A protein surface that mixes exposed hydrocarbon with charges of both signs asks two things of a binder: cover the greasy parts, and leave no charge buried without a partner. The site here, on a PAS domain-containing protein from Oceanibaculum, is such a surface, with prolines, valines and leucines among acidic and basic residues. The binder is a helical miniprotein of 63 residues. All structures and binding effects described here are computed, not measured.

Target sequence: MPPFADPDLSHVVEPRLQRFADYWRDKRRDLPIPRRADIDPVDFPWLLPNVWLVHYEAACDRFRYRLAGEQIKEVHPGIVAGQYMDEFMSPAVFEAVNQHYRQIMGQTTASPLIMHMRGFIYQRHNIGLTAVGERLILPLLDGDDRPTIIFGATIYSYDHKVAATLDSDQTVTLTPIDYPPLQPVSATPAK

Starting binder: MKLEDLSDEALMKIARVLTKIGSEEDAIKKFAELSGATEEEVREFMKSEDYKVRVFENLKKEY

The two are predicted to dock like this:
Amino acid sequence: MPPFADPDLSHVVEPRLQRFADYWRDKRRDLPIPRRADIDPVDFPWLLPNVWLVHYEAACDRFRYRLAGEQIKEVHPGIVAGQYMDEFMSPAVFEAVNQHYRQIMGQTTASPLIMHMRGFIYQRHNIGLTAVGERLILPLLDGDDRPTIIFGATIYSYDHKVAATLDSDQTVTLTPIDYPPLQPVSATPAK
Amino acid sequence: MKLEDLSDEALMKIARVLTKIGSEEDAIKKFAELSGATEEEVREFMKSEDYKVRVFENLKKEY
């Protein structure tokens, strides 16, 4: 079988996020998206404070945070491993993030996507904190080889001078993944 | 003793060694050597969520 095309990630600037993207790409082997089972925290100790991982649970149509590094929890103190996203996010934040994750999974798009963000990553107006930096969000395959796991990393930069001069909230880039059509030729009938 | 019964302390001693290994097959062999388990037992354990969550939660505190 020919390999799937590499997604164009040349716009990723931060060196640790470049390593993160390379790791994800290498773990694909002959698949379009790596399996969760092939991702191991011993492989990226240099990024552990900055990663998070979220599982989509189809039975309840909700997202559950599974892992969150300490830098992620410092900026987003509502994150508790094992909690559903809708349990701690404000309605406005939830609406945006929920839509983004469904796009990444390919639920609302033609294919699964990689999402890259740069600039204003998060604003907490009630405490005056503005998170500026770069974020890369990658899908993983679950145990049934469905792209339902969100694997993200954020590198924060708190440059108040840069934040004060920016006119826009952030730059978001969506990169399609070369992903096969839905049905295999010999699919087993549904029960 | 099954690998899931390793204490967090024992698992972390192994995980620290594994962070220095660049080959998946060499990591499996090293884990088997340090734990006394077979390579197949290690391979299955390292794919498990129990292993991955435990290693992540403990390693992130060091970095």
């Amino acid at each position: 079988m020919p390999p799937f095309a590499d997604p164009d990630l040349s716009h990723v600037v931060e060196p640790r996020l470049q390593r993160f993207a390379d790791y994800w790409r290498d773990k694909r082997r002959d698949l379009p998206i790596p399996r969760r089972a092939d991702i191991d925290p011993v492989d990226f100790p240099w990024l552990l404070p900055n990663v998070w991982l979220v599982h989509y649970e189809a039975a309840c149509d909700r997202f559950r945070y599974r892992l969150a590094g300490e830098q992620i929890k410092e900026v987003h103190p509502g994150i508790v491993a094992g909690q559903y996203m809708d349990e701690f996010m404000s309605p406005a934040v939830f609406e945006a993030v929920n839509q983004h994750y469904r796009q990444i999974m390919g639920q609302t798009t033609a294919s699964p996507l990689i999402m890259h963000m740069r600039g204003f990553i998060y604003q907490r107006h009630n405490i005056g904190l503005t998170a500026v930096g770069e974020r890369l969000i990658l899908p993983l395959l679950d145990g049934d080889d469905r792209p339902t796991i969100i694997f993200g990393a954020t590198i924060y930069s708190y440059d108040h001078k840069v934040a004060a001069t920016l006119d826009s909230d952030q730059t978001v880039t969506l990169t399609p993944i070369d992903y096969p059509p839905l049905q295999p030729v010999s699919a087993t009938p549904a029960k | 003793m099954k690998l899931e019964d390793l204490s967090d302390e024992a698992l972390m001693k192994i995980a620290r060694v594994l962070t220095k290994i660049g080959s998946e097959e060499d990591a499996i062999k090293k884990f088997a050597e340090l734990s006394g388990a077979t390579e197949e037992e290690v391979r299955e354990f390292m794919k498990s969520e129990d292993y991955k969550v435990r290693v992540f939660e403990n390693l992130k505190k060091e970095y």

Each mutant is made from, and compared with, the best design so far, called the parent sequence. Replacements are always in the binder.

## Position 52

What does changing Lys52 to Leu do? The mutant is predicted to bind worse. Lys52, in the binder's fourth helix, lies against the target's Arg36, Ala37 and Pro41 and hydrogen-bonds to the backbone of Ala37 and Ile39. Leucine cannot make those bonds, which probably outweighs removing a positive charge near Arg36. The mutant has no reliable modelled placement.

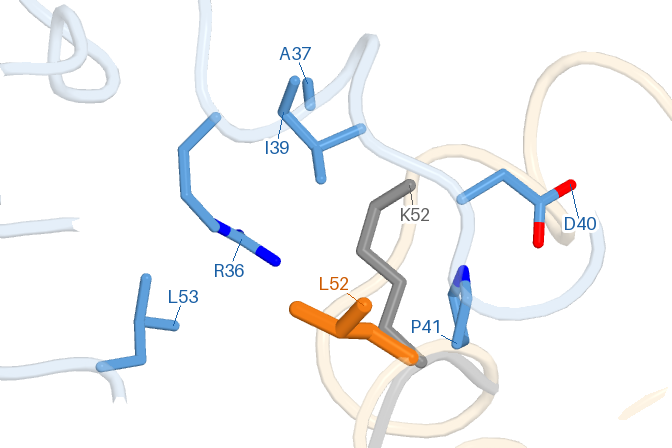
Lys52 to Leu near the target's Arg36, Ala37, Ile39 and Pro41, with the old side chain gray, the new one orange and target residues blue. Only one of the repeated predictions is pictured each time, with dashes for its possible hydrogen bonds; some don't hold up in repeat predictions, and the text doesn't count them.

## Positions 15 and 56

How does Ala15 to Asn fare with Phe56 to Leu? Predicted affinity is far lower. Ala15, in the first helix, only grazes the target's Val42, while Phe56, in the fourth, nestles among its Pro41, Leu48, Val51, Leu67 and Ala68. Leucine may underfill that hydrophobic patch, though the mutant cannot be placed with confidence and Asn15 could share the blame.

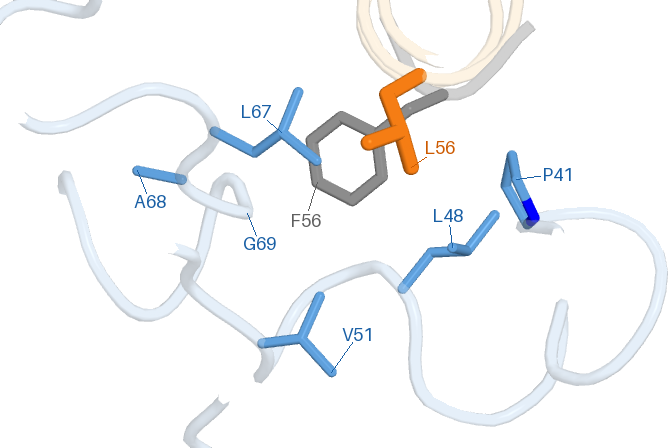
Phe56 to Leu, laid onto the parent's pose, among the target's Pro41, Leu48, Val51 and Leu67.

## Positions 24 and 56

What about Glu24 to Gln with Phe56 to Arg? This mutant is expected to be a much weaker binder, and its position on the target is uncertain. Glutamine gives up the second-helix salt bridge between Glu24 and the target's Arg29. Arginine brings a charge to the hydrophobic patch, where shedding water would likely be costly.

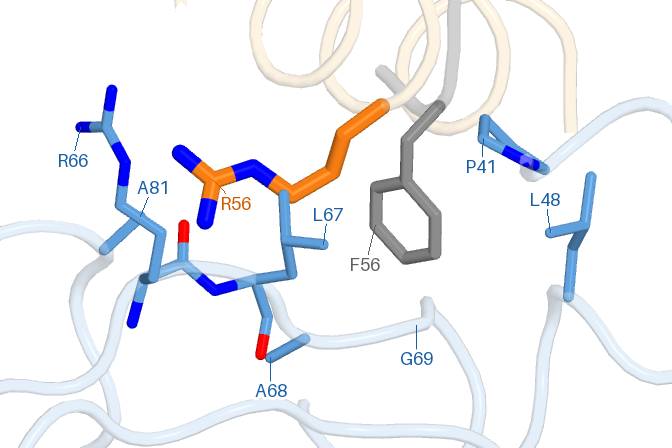
Phe56 to Arg, laid onto the parent's pose, near the target's Pro41, Leu48 and Leu67.

## Positions 24 and 52

Suppose two charges are reversed, Glu24 to Lys and Lys52 to Glu? The pair is predicted to weaken binding. Each original residue sits near a like charge on the target, Asp38 and Arg36 respectively, but reversal sacrifices the Arg29 salt bridge and the lysine's hydrogen bonds to backbone. Those losses plausibly dominate, though no dependable model of the complex emerges.

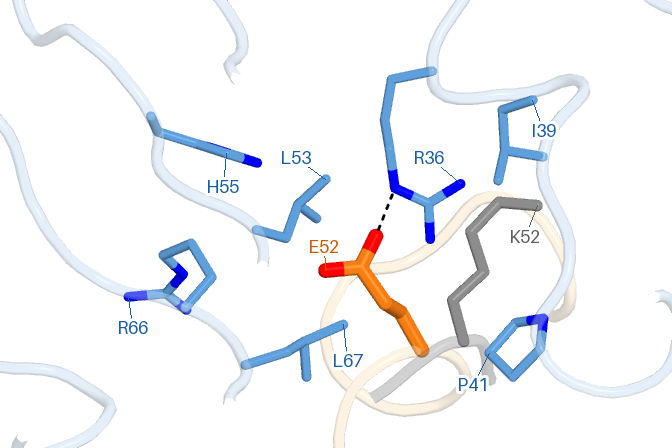
Lys52 to Glu beside the target's Arg36, Ile39 and Pro41.

## Positions 58 and 60

What follows from Asn58 to His with Lys60 to Ser? The mutant is predicted to bind better and becomes the parent sequence. Both sit in the fourth helix, and position 58 makes no lasting target contact before or after. Lys60 bonded to the target's Ala68 backbone and paired with Glu70, but lay near Lys73. Ser60 instead touches Leu48, and the binder's Lys61 now rests against Glu70. Less repulsion and a closer fit may explain the gain, but neither replacement is tested alone.

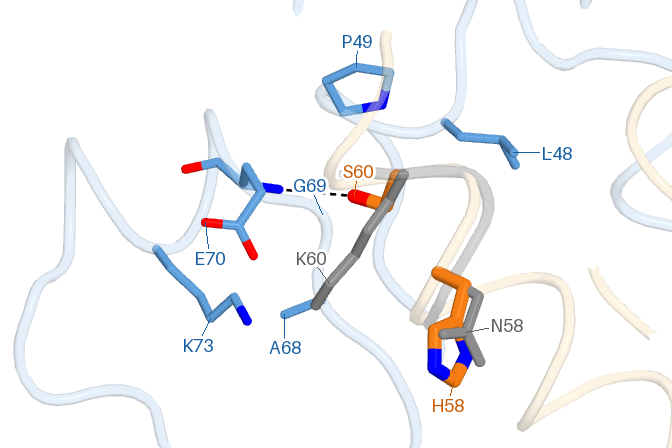
Lys60 to Ser and Asn58 to His, with the target's Leu48, Ala68, Glu70 and Lys73.

## Positions 49 and 61

What happens with Glu49 to Ile and Lys61 to Arg? Predicted affinity falls sharply, and the binding arrangement becomes uncertain. Isoleucine cannot keep the salt bridge from Glu49, in the fourth helix, to the target's Arg36. Arginine retains the positive charge near Glu70, so the lost bridge seems the likelier cause.

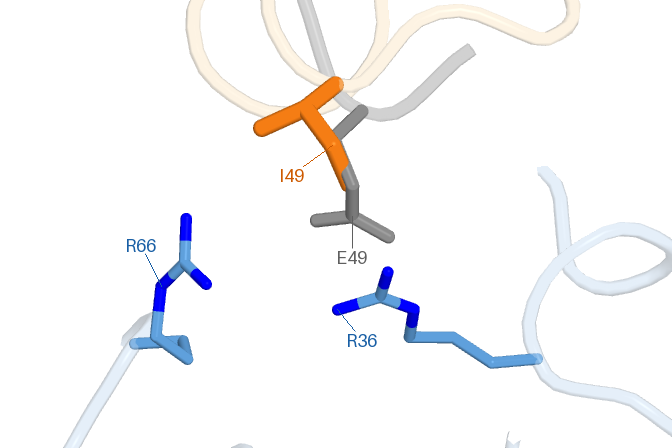
Glu49 to Ile near the target's Arg36 and Arg66.

## Positions 56 and 59

Can the ring move along the helix, with Phe56 to Leu and Leu59 to Phe? The mutant is predicted to bind far more weakly. In the parent, Phe56 fills its patch, now reaching the target's Gly69 too, and Leu59 lies against Val42 and Leu48. The swap preserves composition, so shape probably matters, although there is no trustworthy placement to inspect.

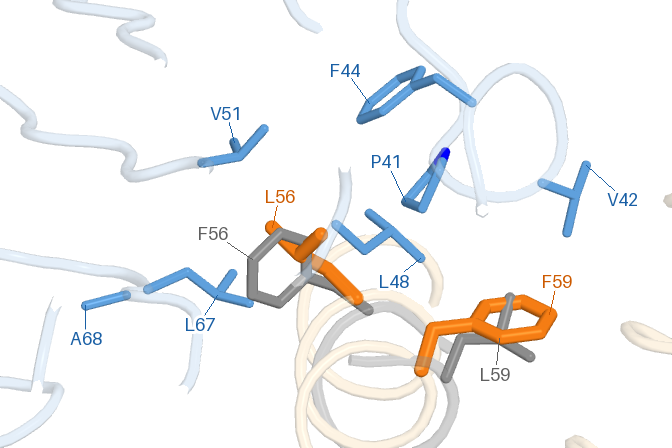
Phe56 to Leu and Leu59 to Phe, with the target's Pro41, Val42, Leu48 and Leu67.

## Positions 49 and 63

How do Glu49 to Thr and Tyr63 to Pro fare together? They are predicted to weaken binding greatly, leaving no well-defined complex. Threonine removes the charge that pairs with the target's Arg36. Tyr63, the binder's final residue, covers the target's Pro45 and Pro49, and proline lacks its reach. Either loss could be responsible.

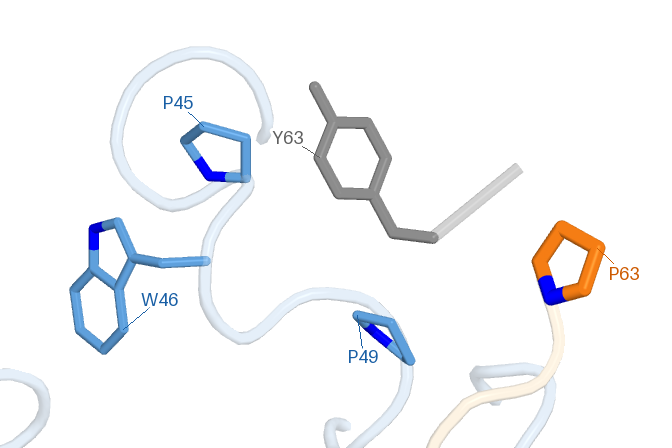
Tyr63 to Pro near the target's Pro45, Trp46 and Pro49.

## Positions 51 and 56

What comes of Tyr51 to Arg with Phe56 to Lys? The mutant is predicted to bind much worse and has no convincing placement. Tyr51, in the fourth helix, leans on the target's Asp40 and hydrogen-bonds to it. Arginine could in principle pair with that acid, but lysine puts a charge in the hydrophobic patch, probably the greater liability.

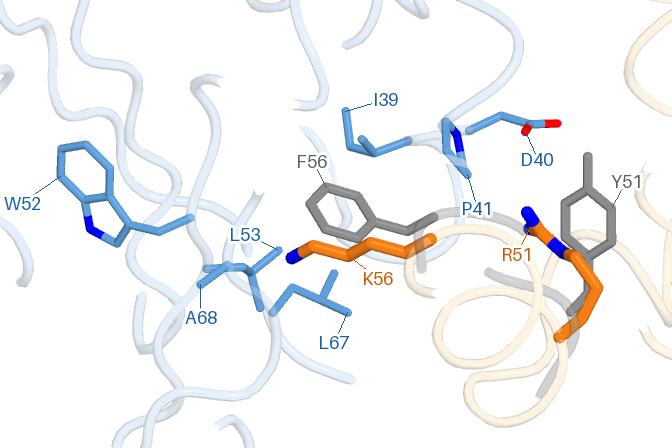
Phe56 to Lys and Tyr51 to Arg, laid onto the parent's pose, near the target's Asp40, Pro41 and Leu67.

## Position 63

Does removing a hydroxyl, Tyr63 to Phe, matter? Predicted affinity is lower. Both rings lie against the target's Pro45 and Pro49, so the contacts do not explain the difference.

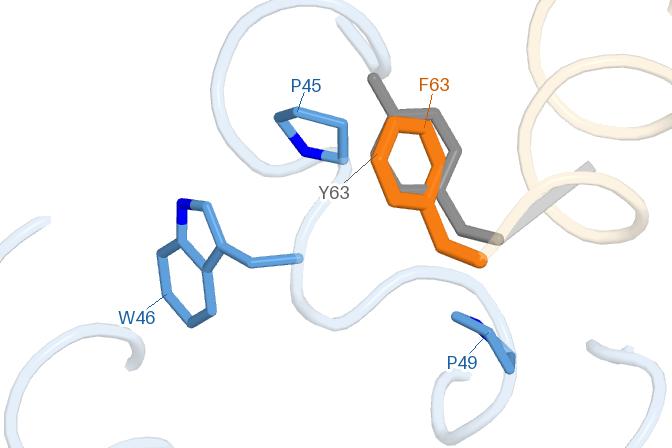
Tyr63 to Phe beside the target's Pro45, Trp46 and Pro49.

## Positions 19 and 53

What do Thr19 to Val and Val53 to Asp do together? The mutant is predicted to bind more tightly and is the new parent sequence. Val19, in the first helix, keeps threonine's contacts with the target's Val42 and Pro45, with a methyl in place of the hydroxyl. Asp53, in the fourth, still touches the target's Leu67 and adds a salt bridge to Arg66. Each seems suited to its neighbors, and the credit cannot be divided.

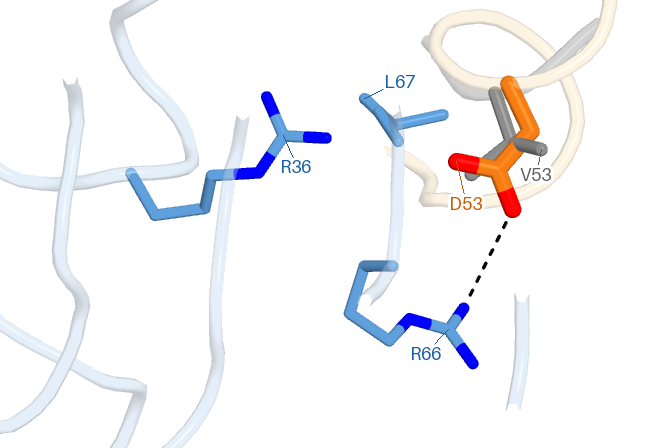
Val53 to Asp with the target's Arg36, Arg66 and Leu67.

## Positions 15 and 63

What about Ala15 to Val with Tyr63 to Asp? This is expected to be a far weaker binder. Val15 only brushes the target's Val42, as alanine did, while Asp63 loses hold of Pro45 and Pro49. The binder's Leu18 also leaves Val42, and a new backbone hydrogen bond between its Ser60 and the target's Glu70 apparently cannot offset the lost nonpolar contact.

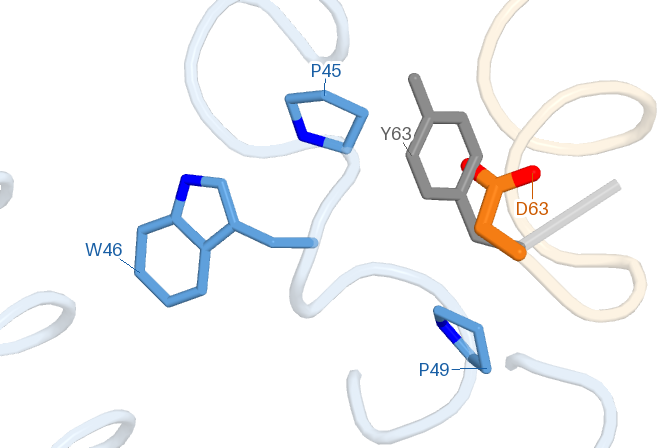
Tyr63 to Asp near the target's Pro45, Trp46 and Pro49.

## Position 27

What does Ala27 to Lys do? It is predicted to strengthen binding, and the mutant becomes the parent sequence. Alanine, in the second helix, had no consistent contact with the target. Lysine reaches across to lie against Val42 and form a salt bridge with Asp43, so both its hydrocarbon chain and its charged tip probably contribute.

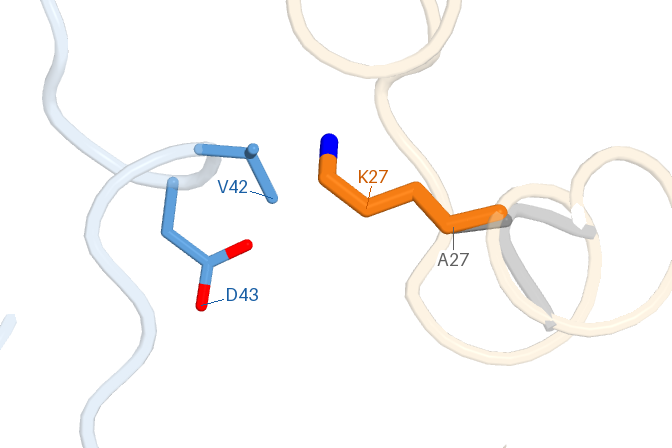
Ala27 to Lys beside the target's Val42 and Asp43.

## Positions 27 and 63

How does Lys27 to Phe fare with Tyr63 to Lys? Predicted affinity is much lower, and the mutant's placement is unresolved. Phenylalanine cannot pair with the target's Asp43, and lysine offers no flat ring to Pro45 and Pro49. Both losses may count.

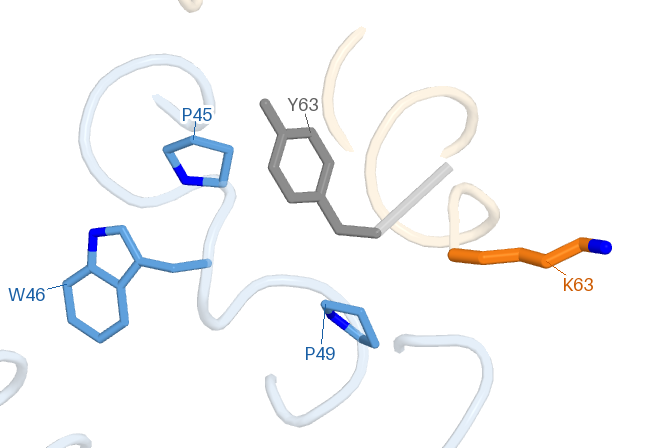
Tyr63 to Lys near the target's Pro45, Trp46 and Pro49.

## Positions 18 and 57

What happens with Leu18 to Lys and Glu57 to Arg? The mutant is predicted to bind more weakly. Lys18, in the first helix, keeps leucine's contact with the target's Val42 and gains a salt bridge to Asp40. Glu57, in the fourth, paired with the target's Lys73 despite lying near Glu70, whereas Arg57 holds on to nothing. The new bridge may not repay the old one, or lysine may cover Val42 less well.

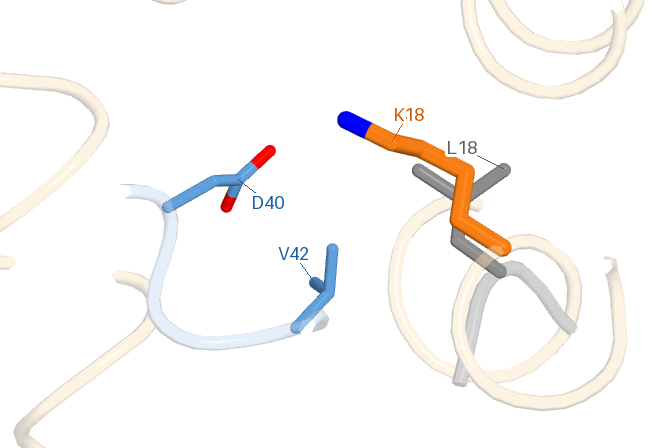
Leu18 to Lys with the target's Asp40 and Val42.

## Positions 49 and 51

What follows from Glu49 to Gln with Tyr51 to Val? The mutant is predicted to bind far worse. Glu49 pairs with the target's Arg66 in this parent, while neutral glutamine merely skims Arg36, His55 and Arg66. Val51 loses tyrosine's contact and hydrogen bond with Asp40. The binder's Lys27 gains a hydrogen bond to the Val42 backbone and closer contact with Asp43, apparently too little to compensate.

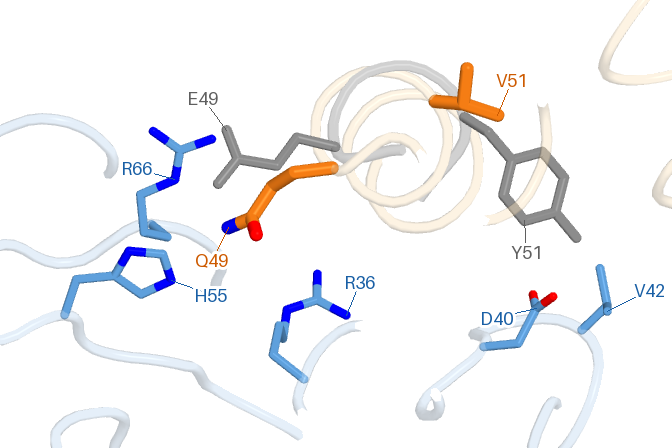
Glu49 to Gln and Tyr51 to Val, with the target's Arg36, Asp40, His55 and Arg66.

## What this target wants

The best design carries Thr19 to Val, Ala27 to Lys, Val53 to Asp, Asn58 to His and Lys60 to Ser. It is predicted to bind far better than the starting binder, with a confidently modelled interface.

Final binder: MKLEDLSDEALMKIARVLVKIGSEEDKIKKFAELSGATEEEVREFMKSEDYKDRVFEHLSKEY

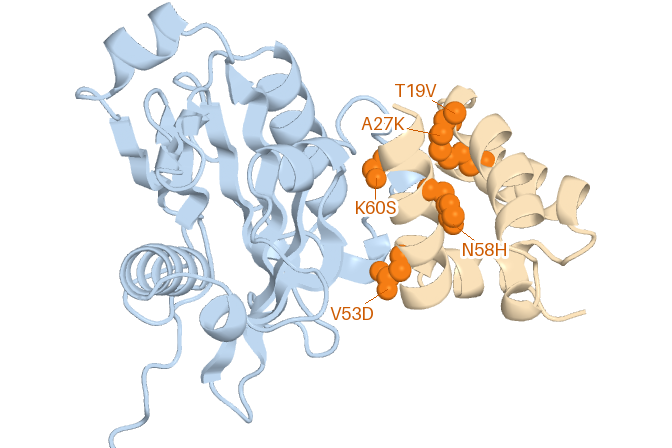
The final complex, with the target pale blue, the binder pale orange and side chains that differ from the start as orange spheres.

The predictions favor a nonpolar center: the binder's Phe56 in the patch around the target's Pro41, Leu48 and Leu67, supported by Leu18, Val19, Val55 and Leu59, with a small serine at 60. Tyrosine is favored at 63, over the target's prolines, and at 51, against Asp40.

Around that center, they favor matched charges: Lys27 for the target's Asp43, Glu49 and Asp53 for Arg66, Glu57 for Lys73, and Glu24 for the target's Lys27 and Arg29. Lys52 appears worth keeping for its hydrogen bonds to backbone, despite nearby Arg36.

They argue against shrinking or charging position 56, neutralizing 49, and replacing Lys52 or Tyr63. Only the preferences at 27, 52 and 63 are backed by single replacements; the rest are inferred from paired changes or modelled contacts.